The target is phosphoenolpyruvate carboxykinase from Plesiocystis pacifica.

Target sequence: MACGDAPASDSGTDEGEPADPDPTLETLAACDESDFGGTPFMGPSFDPETGELAVALPSSYVVATTAGWARPEAEHQEALGSASEEVSGVVFESPGLLGARFGGSEACGSARTLTLWESQEALMNFVWGEVHGGAMSLTDTTTLGWETTRWVESSAEPPTWDQARAALEDARAEP

Starting minibinder sequence: KMTFEEIMDQMAKLLIRQLIKEAGGNVSEEELEEIKKKAEKIMKIVAYFMVFLLLENGKNNKKQ

Structure prediction before any mutation:
């Protein structure tokens, strides 16, 4: 039976000719980041010499995590790099930041951020603050895809990358 | 206020220290060079992607 179903037809067309469509978010997120490497935490709650927790986290704090997949062309990577340089000048001075860490996978073309905030207000002040509209508008032109989520955490231990991935997976599954 | 270069240098130092610790704390000169190369690769990715701290809560699911 055939594989050939079809067609006969006319519509067989495969008209959807092929602009090379971007991968779906599900496809991007399914890539095995076996080469992932992440930085230690940096920020007010963490020891600047070791990246280990040095000041107890609040009993309730907000975690934000993002994954993004860059387009491979140099001009897009340069645009992301310029925007990231501007963000770095702001994020580590943001009121209410507890710590931030970053990582990525060359094999998957992916990068991830994981940040801890005293409150949702502190996080939102950063997101909507000084370095905002231009960077957000870059996502459709410079990335193949991205996802972000946030949650309130109460653990005395900072979240791991595996917890961040699980949170993103849960968020992706919601309609 | 730290510059971008100072932030990246500080992160790279922390990363290298972490990688040495993960290797057992005592590494040969050859192992140290491999650790530095790995750190450099990770830091290039990080330099491109700190912008993702600016994204709105959500996901890019328009393509599916």
């Amino acid at each position: 039976m055939a594989c050939g179903d079809a067609p006969a037809s006319d519509s067989g067309t495969d008209e959807g000719e092929p602009a090379d469509p971007d991968p779906t978010l599900e496809t991007l997120a399914a890539c095995d980041e076996s080469d992932f490497g992440g930085t230690p935490f940096m920020g007010p709650s963490f020891d600047p010499e070791t990246g280990e927790l040095a000041v107890a986290l609040p009993s309730s704090y907000v975690v934000a995590t993002t994954a993004g997949w860059a387009r491979p062309e140099a001009e897009h990577q340069e645009a992301l790099g310029s925007a990231s340089e501007e963000v770095s000048g702001v994020v580590f001075e943001s009121p209410g930041l507890l710590g931030a860490r970053f990582g990525g996978s060359e094999a998957c073309g992916s990068a991830r951020t994981l940040t801890l905030w005293e409150s949702q207000e502190a996080l939102m002040n950063f997101v909507w603050g000084e370095v905002h509209g231009g960077a957000m508008s870059l996502t459709d032109t410079t990335t193949l895809g991205w996802e972000t989520t946030r949650w309130v955490e109460s653990s005395a231990e900072p979240p791991t990358w595996d917890q961040a991935r699980a949170a993103l997976e849960d968020a992706r599954a919601e309609p | 206020k730290m510059t971008f270069e100072e932030i990246m240098d500080q992160m790279a130092k922390l990363l290298i220290r972490q990688l040495i610790k993960e290797a057992g704390g005592n590494v040969s000169e050859e192992e140290l060079e491999e650790i530095k190369k790995k750190a450099e690769k990770i830091m290039k990715i990080v330099a491109y992607f700190m912008v993702f701290l600016l994204l709105e809560n959500g996901k890019n699911n328009k393509k599916q």

Every structure and outcome here is a computed prediction, not a measurement.

## Candidate 1: L14F

Following L14F, the binder is predicted to bind far more weakly. Leu14, in its first helix, rests against a target loop at Pro40, Met42, Glu49 and Thr50. Phenylalanine keeps only Pro40 and Met42, while the binder's Gln18 loses its hydrogen bond to the target's Gly38 and Lys21 its salt bridge to Glu52. The ring probably fits poorly and shifts the helix. The starting design remains the incumbent.

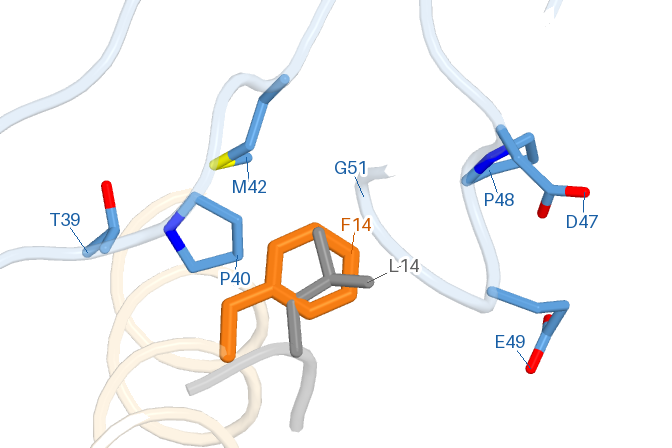
L14F near the target's Pro40, Met42 and Glu49, with the old side chain gray, the new one orange and target residues blue. Only one of the repeated predictions is pictured each time, with dashes for its possible hydrogen bonds; a bond that most other predictions lack is treated as absent in the text.

## Candidate 2: L55A

There is reason to expect that L55A makes binding neither stronger nor weaker. Leu55, at the end of the binder's second helix, lies against the target's Thr139 and Trp146. Alanine gives up that packing, and its backbone hydrogen-bonds to the target's Arg150. A large side chain seems dispensable in this setting, but we keep the incumbent.

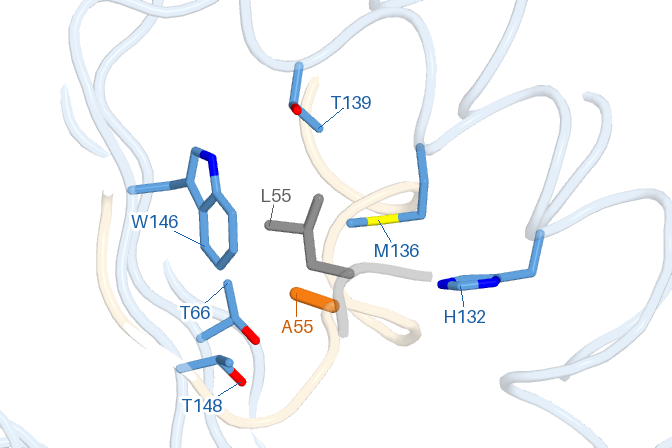
L55A with the target's Met136, Thr139 and Trp146.

## Candidate 3: Q64G

Swapping in Q64G should leave predicted binding about the same. The binder's last residue has no lasting contact with the target as either glutamine or glycine, so there is presumably little to lose. The replacement is not kept.

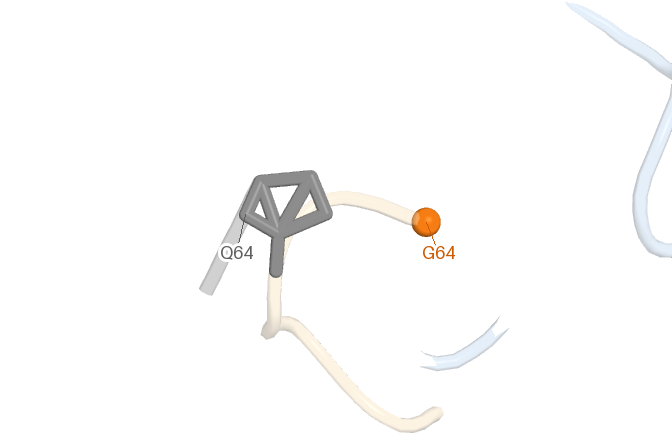
Q64G, with the old binder laid onto the new pose and no target residue close enough to draw.

## Candidate 4: L54Y

The L54Y variant is expected to keep the incumbent's affinity. Leu54, in the second helix, sits among the target's hydrophobic Val87, Phe126, Val131 and Ala135. The larger, more polar tyrosine touches Val127 instead. The contacts don't explain why that trade costs so little. We stay with leucine.

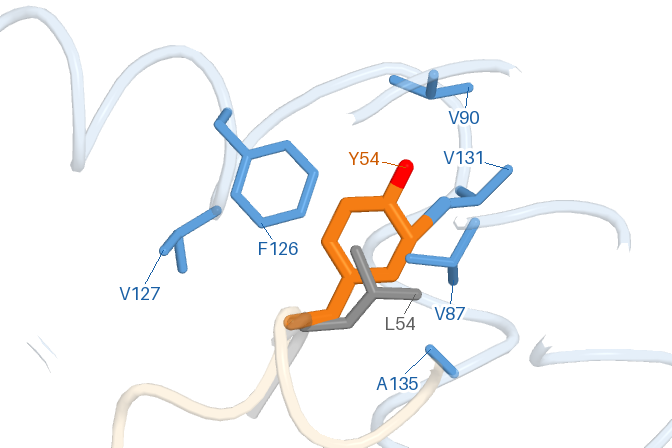
L54Y with the target's Val87, Phe126, Val127 and Val131.

## Candidate 5: E56I

Let's talk about E56I. It is predicted to help binding. Glu56, in the loop after the binder's second helix, leans on the target's Trp128 and has no salt bridge. Isoleucine settles instead against Ala64 and Thr66 on a target strand and Leu123 and Val127 on a helix. Covering this largely nonpolar patch with a hydrophobic side chain is the likely benefit. The binder's Asn60 also gains a hydrogen bond to the target's Thr149. This candidate becomes the incumbent.

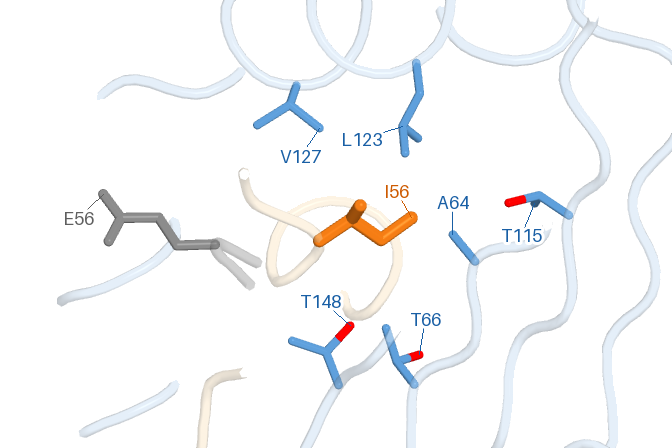
E56I near the target's Ala64, Thr66, Leu123 and Val127, with the old binder laid onto the new pose.

## Candidate 6: K41L

What happens to predicted binding with K41L is that it stays put. Lys41, in the second helix, forms a salt bridge with Glu106 on a target loop. Leucine has no charge to offer but still touches that glutamate, which suggests the charge pairing adds little. The incumbent stands.

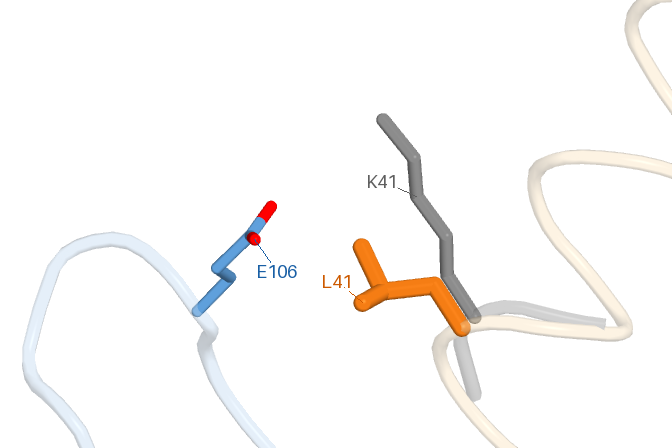
K41L beside the target's Glu106.

## Candidate 7: N60Q

Following N60Q, the modelled binder holds the target about as strongly as before. Asn60, in the binder's tail, hydrogen-bonds to the target's Thr149 and Glu174 and touches Ala171. The longer glutamine lies against Asp140 and Trp146, pairing backbone to backbone with the latter, while the binder's Asn61 loses its backbone bond to the target's Thr148. The tail seems to have alternative arrangements of similar worth. Asn60 stays.

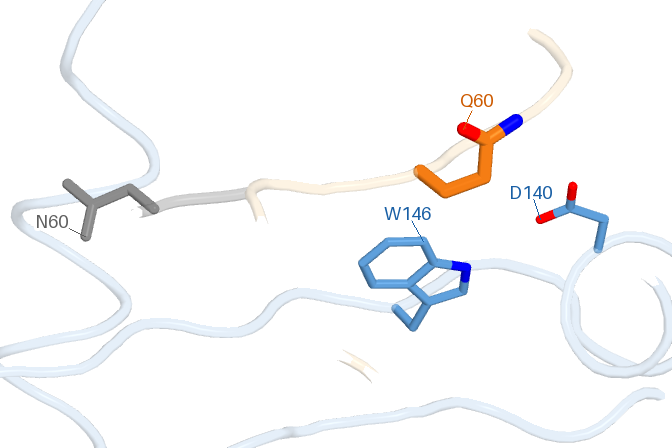
N60Q near the target's Asp140 and Trp146, with the old binder laid onto the new pose.

## Candidate 8: L14I

There is reason to expect that L14I leaves binding essentially unchanged. Isoleucine keeps leucine's contacts with the target's Pro40, Glu49 and Thr50, and exchanges Met42 for Pro48. Set beside phenylalanine, this suggests the loop accommodates an aliphatic side chain of leucine's size better than a ring. We retain the incumbent.

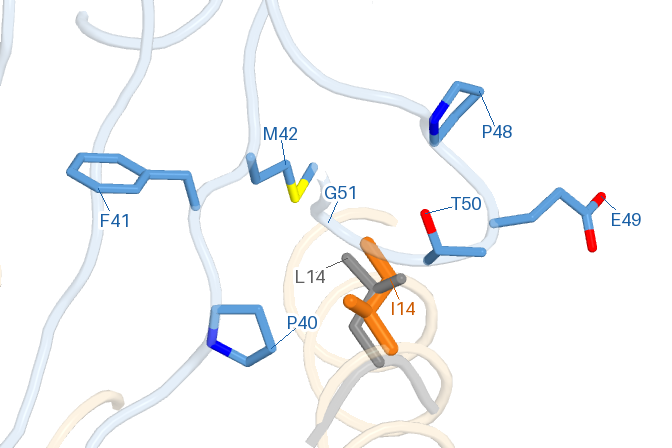
L14I with the target's Pro40, Pro48, Glu49 and Thr50.

## Candidate 9: Q10Y

Swapping in Q10Y is predicted to give a weaker binder. Gln10, in the first helix, touches the target's Met42 and hydrogen-bonds to the backbone of Pro48. Tyrosine does both too, but the binder's Leu14 loses the target's Glu49 and Thr50, and its Met11 loses Phe92. As with L14F, a ring may be nudging the helix out of place. The replacement is dropped.

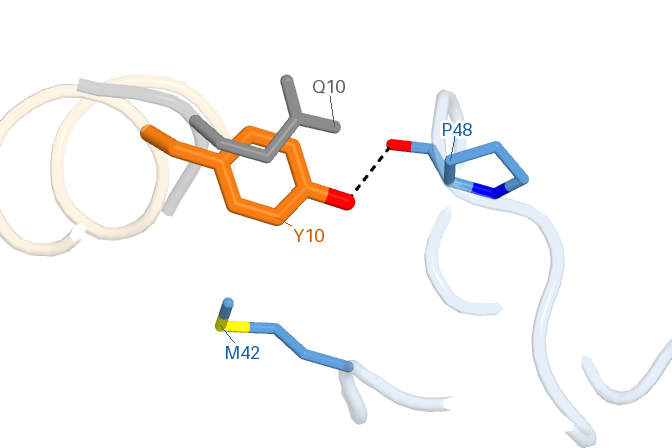
Q10Y with the target's Met42 and Pro48.

## Candidate 10: R17M

The R17M variant is expected to lose affinity. In the incumbent, Arg17 reaches from the first helix to the target's Thr50, whereas methionine only grazes Glu49 and Thr50. A positive charge plausibly suits this acidic loop, and in the starting design the arginine does form a salt bridge with Glu49. We keep Arg17.

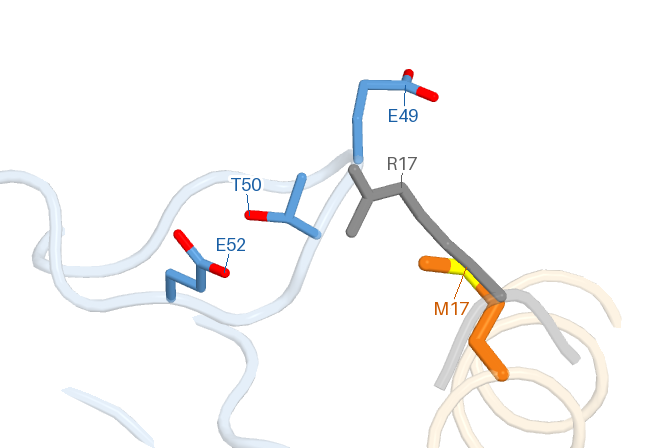
R17M near the target's Glu49, Thr50 and Glu52.

## Candidate 11: L54F

Let's talk about L54F. It makes no real difference to predicted binding. Phenylalanine preserves leucine's packing against the target's Val87, Phe126, Val131 and Ala135, and adds His132. Taken with tyrosine, this suggests that the position tolerates a ring without profiting from it. The incumbent is unchanged.

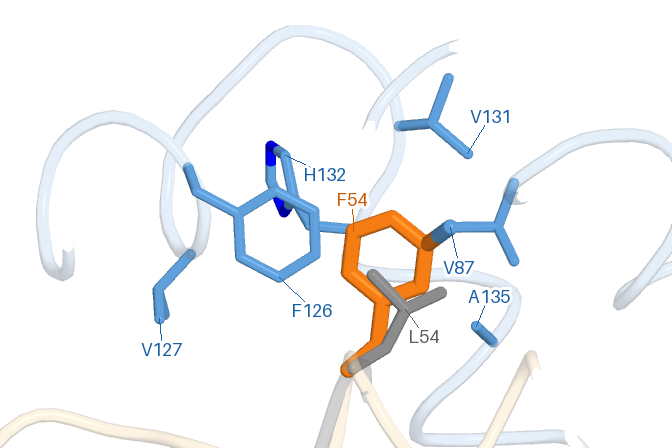
L54F with the target's Val87, Phe126, Val131, His132 and Ala135.

## Candidate 12: L55T

What happens to predicted binding with L55T is that it goes down. The binder's Leu55 now lies against the target's Met136, Thr139 and Trp146, while threonine reaches only Ala135. In the tail, Asn60 loses the target's Thr149, Ala171 and Glu174. Alanine was tolerated, though before E56I, so smaller size may not be the whole story; a hydroxyl may be ill suited to this mostly nonpolar spot. Leucine stays.

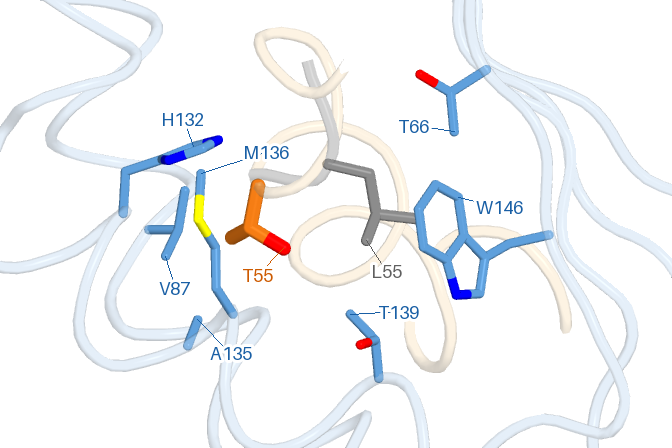
L55T near the target's Ala135, Met136, Thr139 and Trp146.

## Candidate 13: L55I

Following L55I, the binder is predicted to bind about as well as the incumbent. Isoleucine keeps the target's Met136, Thr139 and Trp146, and adds packing and backbone hydrogen bonds with Thr66 and Thr148. Because it branches just as threonine does, polarity looks a likelier cause of threonine's cost than branching. The extra contacts bring no clear gain, and the replacement is not kept.

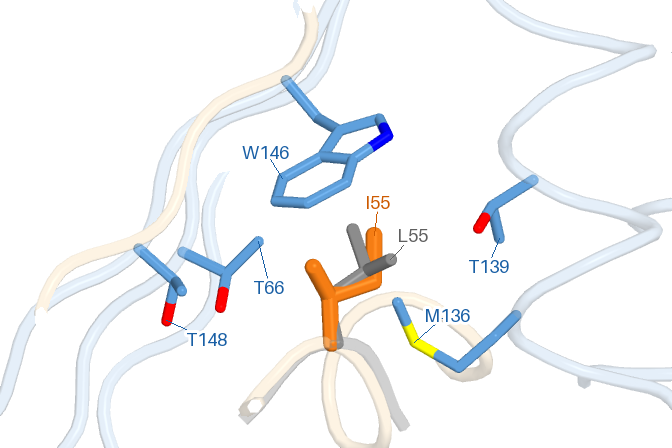
L55I with the target's Thr66, Met136, Thr139, Trp146 and Thr148.

## Candidate 14: K63N

There is reason to expect that K63N neither strengthens nor weakens binding. Lys63, on the binder's short terminal strand, hydrogen-bonds to the backbone of the target's Asp140, Thr143 and Trp146, but also lies near the positive Arg71. Asparagine makes no persistent contact, and the binder's Asn60 loses its partners too. Relief from charge repulsion may offset these losses, or the tail may simply contribute little. The incumbent stays.

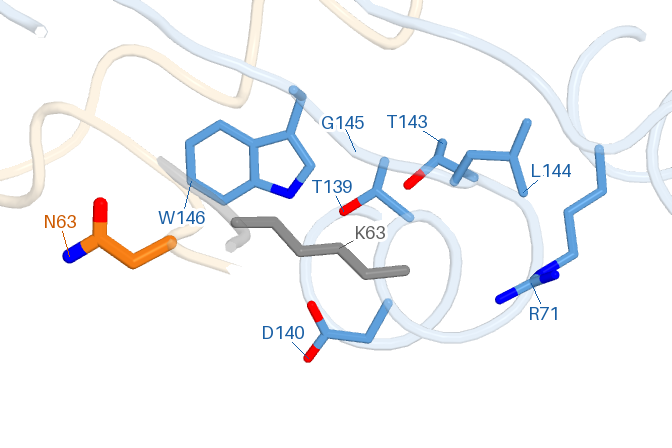
K63N near the target's Arg71, Asp140, Thr143 and Trp146.

## Candidate 15: F49Q

Swapping in F49Q is predicted to give a stronger binder. Phe49, in the second helix, lies against the target's Ala70, Leu80 and Ala111. Glutamine keeps Ala111 and the backbone bond to Ser84, touches Phe102, and hydrogen-bonds to the backbone of Gly103 and Arg112 in the target's strands. Meanwhile the binder's Tyr48 takes over Ala70 and Leu80, and its Arg17 regains the salt bridge with the target's Glu49.

The gain probably comes from the amide satisfying backbone groups that a phenyl ring cannot, while a neighbour covers the vacated hydrophobic surface. This candidate becomes the incumbent.

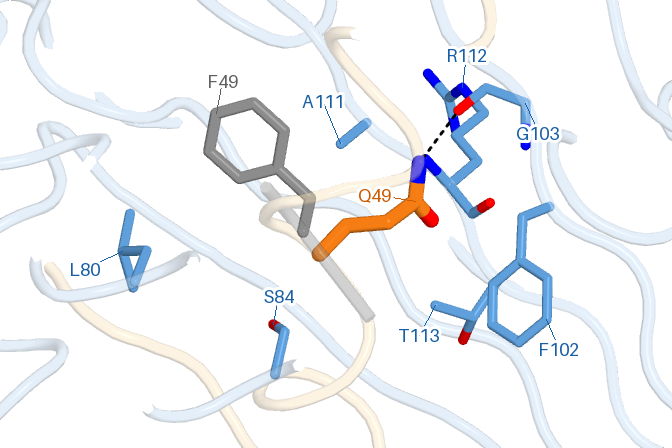
F49Q with the target's Leu80, Phe102, Gly103, Ala111 and Arg112.

## Candidate 16: I7Y

The I7Y variant should match the incumbent's predicted affinity. Ile7, in the first helix, touches the target's Met42, Ser88 and Phe92, and tyrosine touches the same residues. There appears to be room for a ring here, but no reward for it. We keep isoleucine.

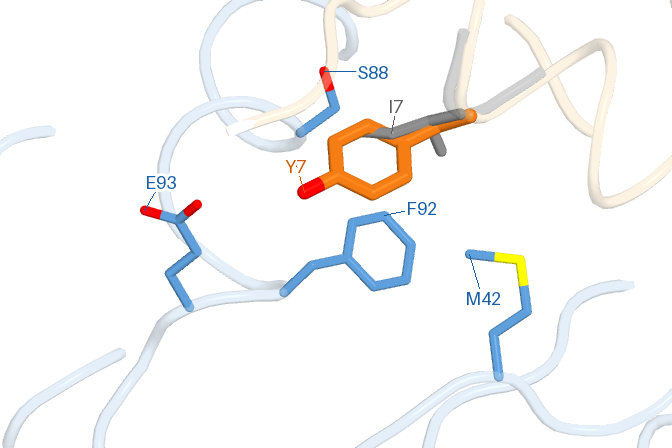
I7Y with the target's Met42, Ser88 and Phe92.

## The resulting design

The best design carries E56I+F49Q. It is predicted to bind far better than the starting design, and its interface is modelled with confidence.

Final sequence: KMTFEEIMDQMAKLLIRQLIKEAGGNVSEEELEEIKKKAEKIMKIVAYQMVFLLLINGKNNKKQ

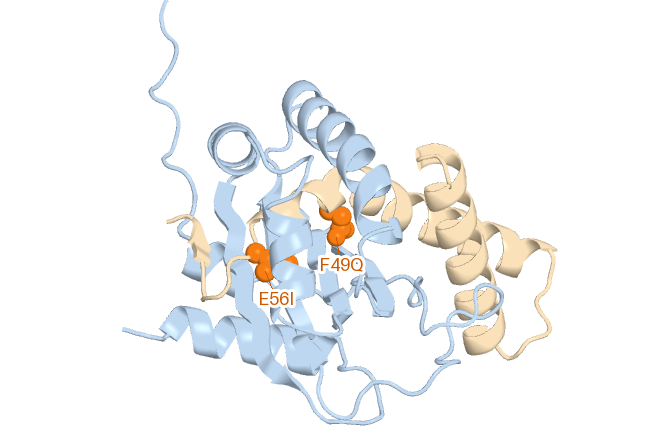
The final complex, with the target pale blue, the binder pale orange and the side chains changed by E56I+F49Q as orange spheres.

## What this target wants

The predictions favor a mostly hydrophobic interface with well-placed polar groups. At binder position 56, they favor a nonpolar side chain such as isoleucine against the target's Ala64, Thr66 and Leu123. At position 49, they favor glutamine, which bonds to the backbone of the target's Gly103 and Arg112. The binder's Met11, Met50, Phe52 and Leu53 also pack extensively, the methionines around the target's Phe92 and Phe102, although none of them is varied here.

Along the target loop from Pro40 to Glu52, the predictions favor leucine or isoleucine at binder position 14, glutamine at 10 and arginine at 17. Binder positions 7 and 54 accept aliphatic or aromatic side chains, and 55 accepts the nonpolar ones tried. The replacements at 41, 60, 63 and 64 make little predicted difference. The things to avoid, on these predictions, are rings at 10 and 14, an uncharged methionine at 17 and threonine at 55.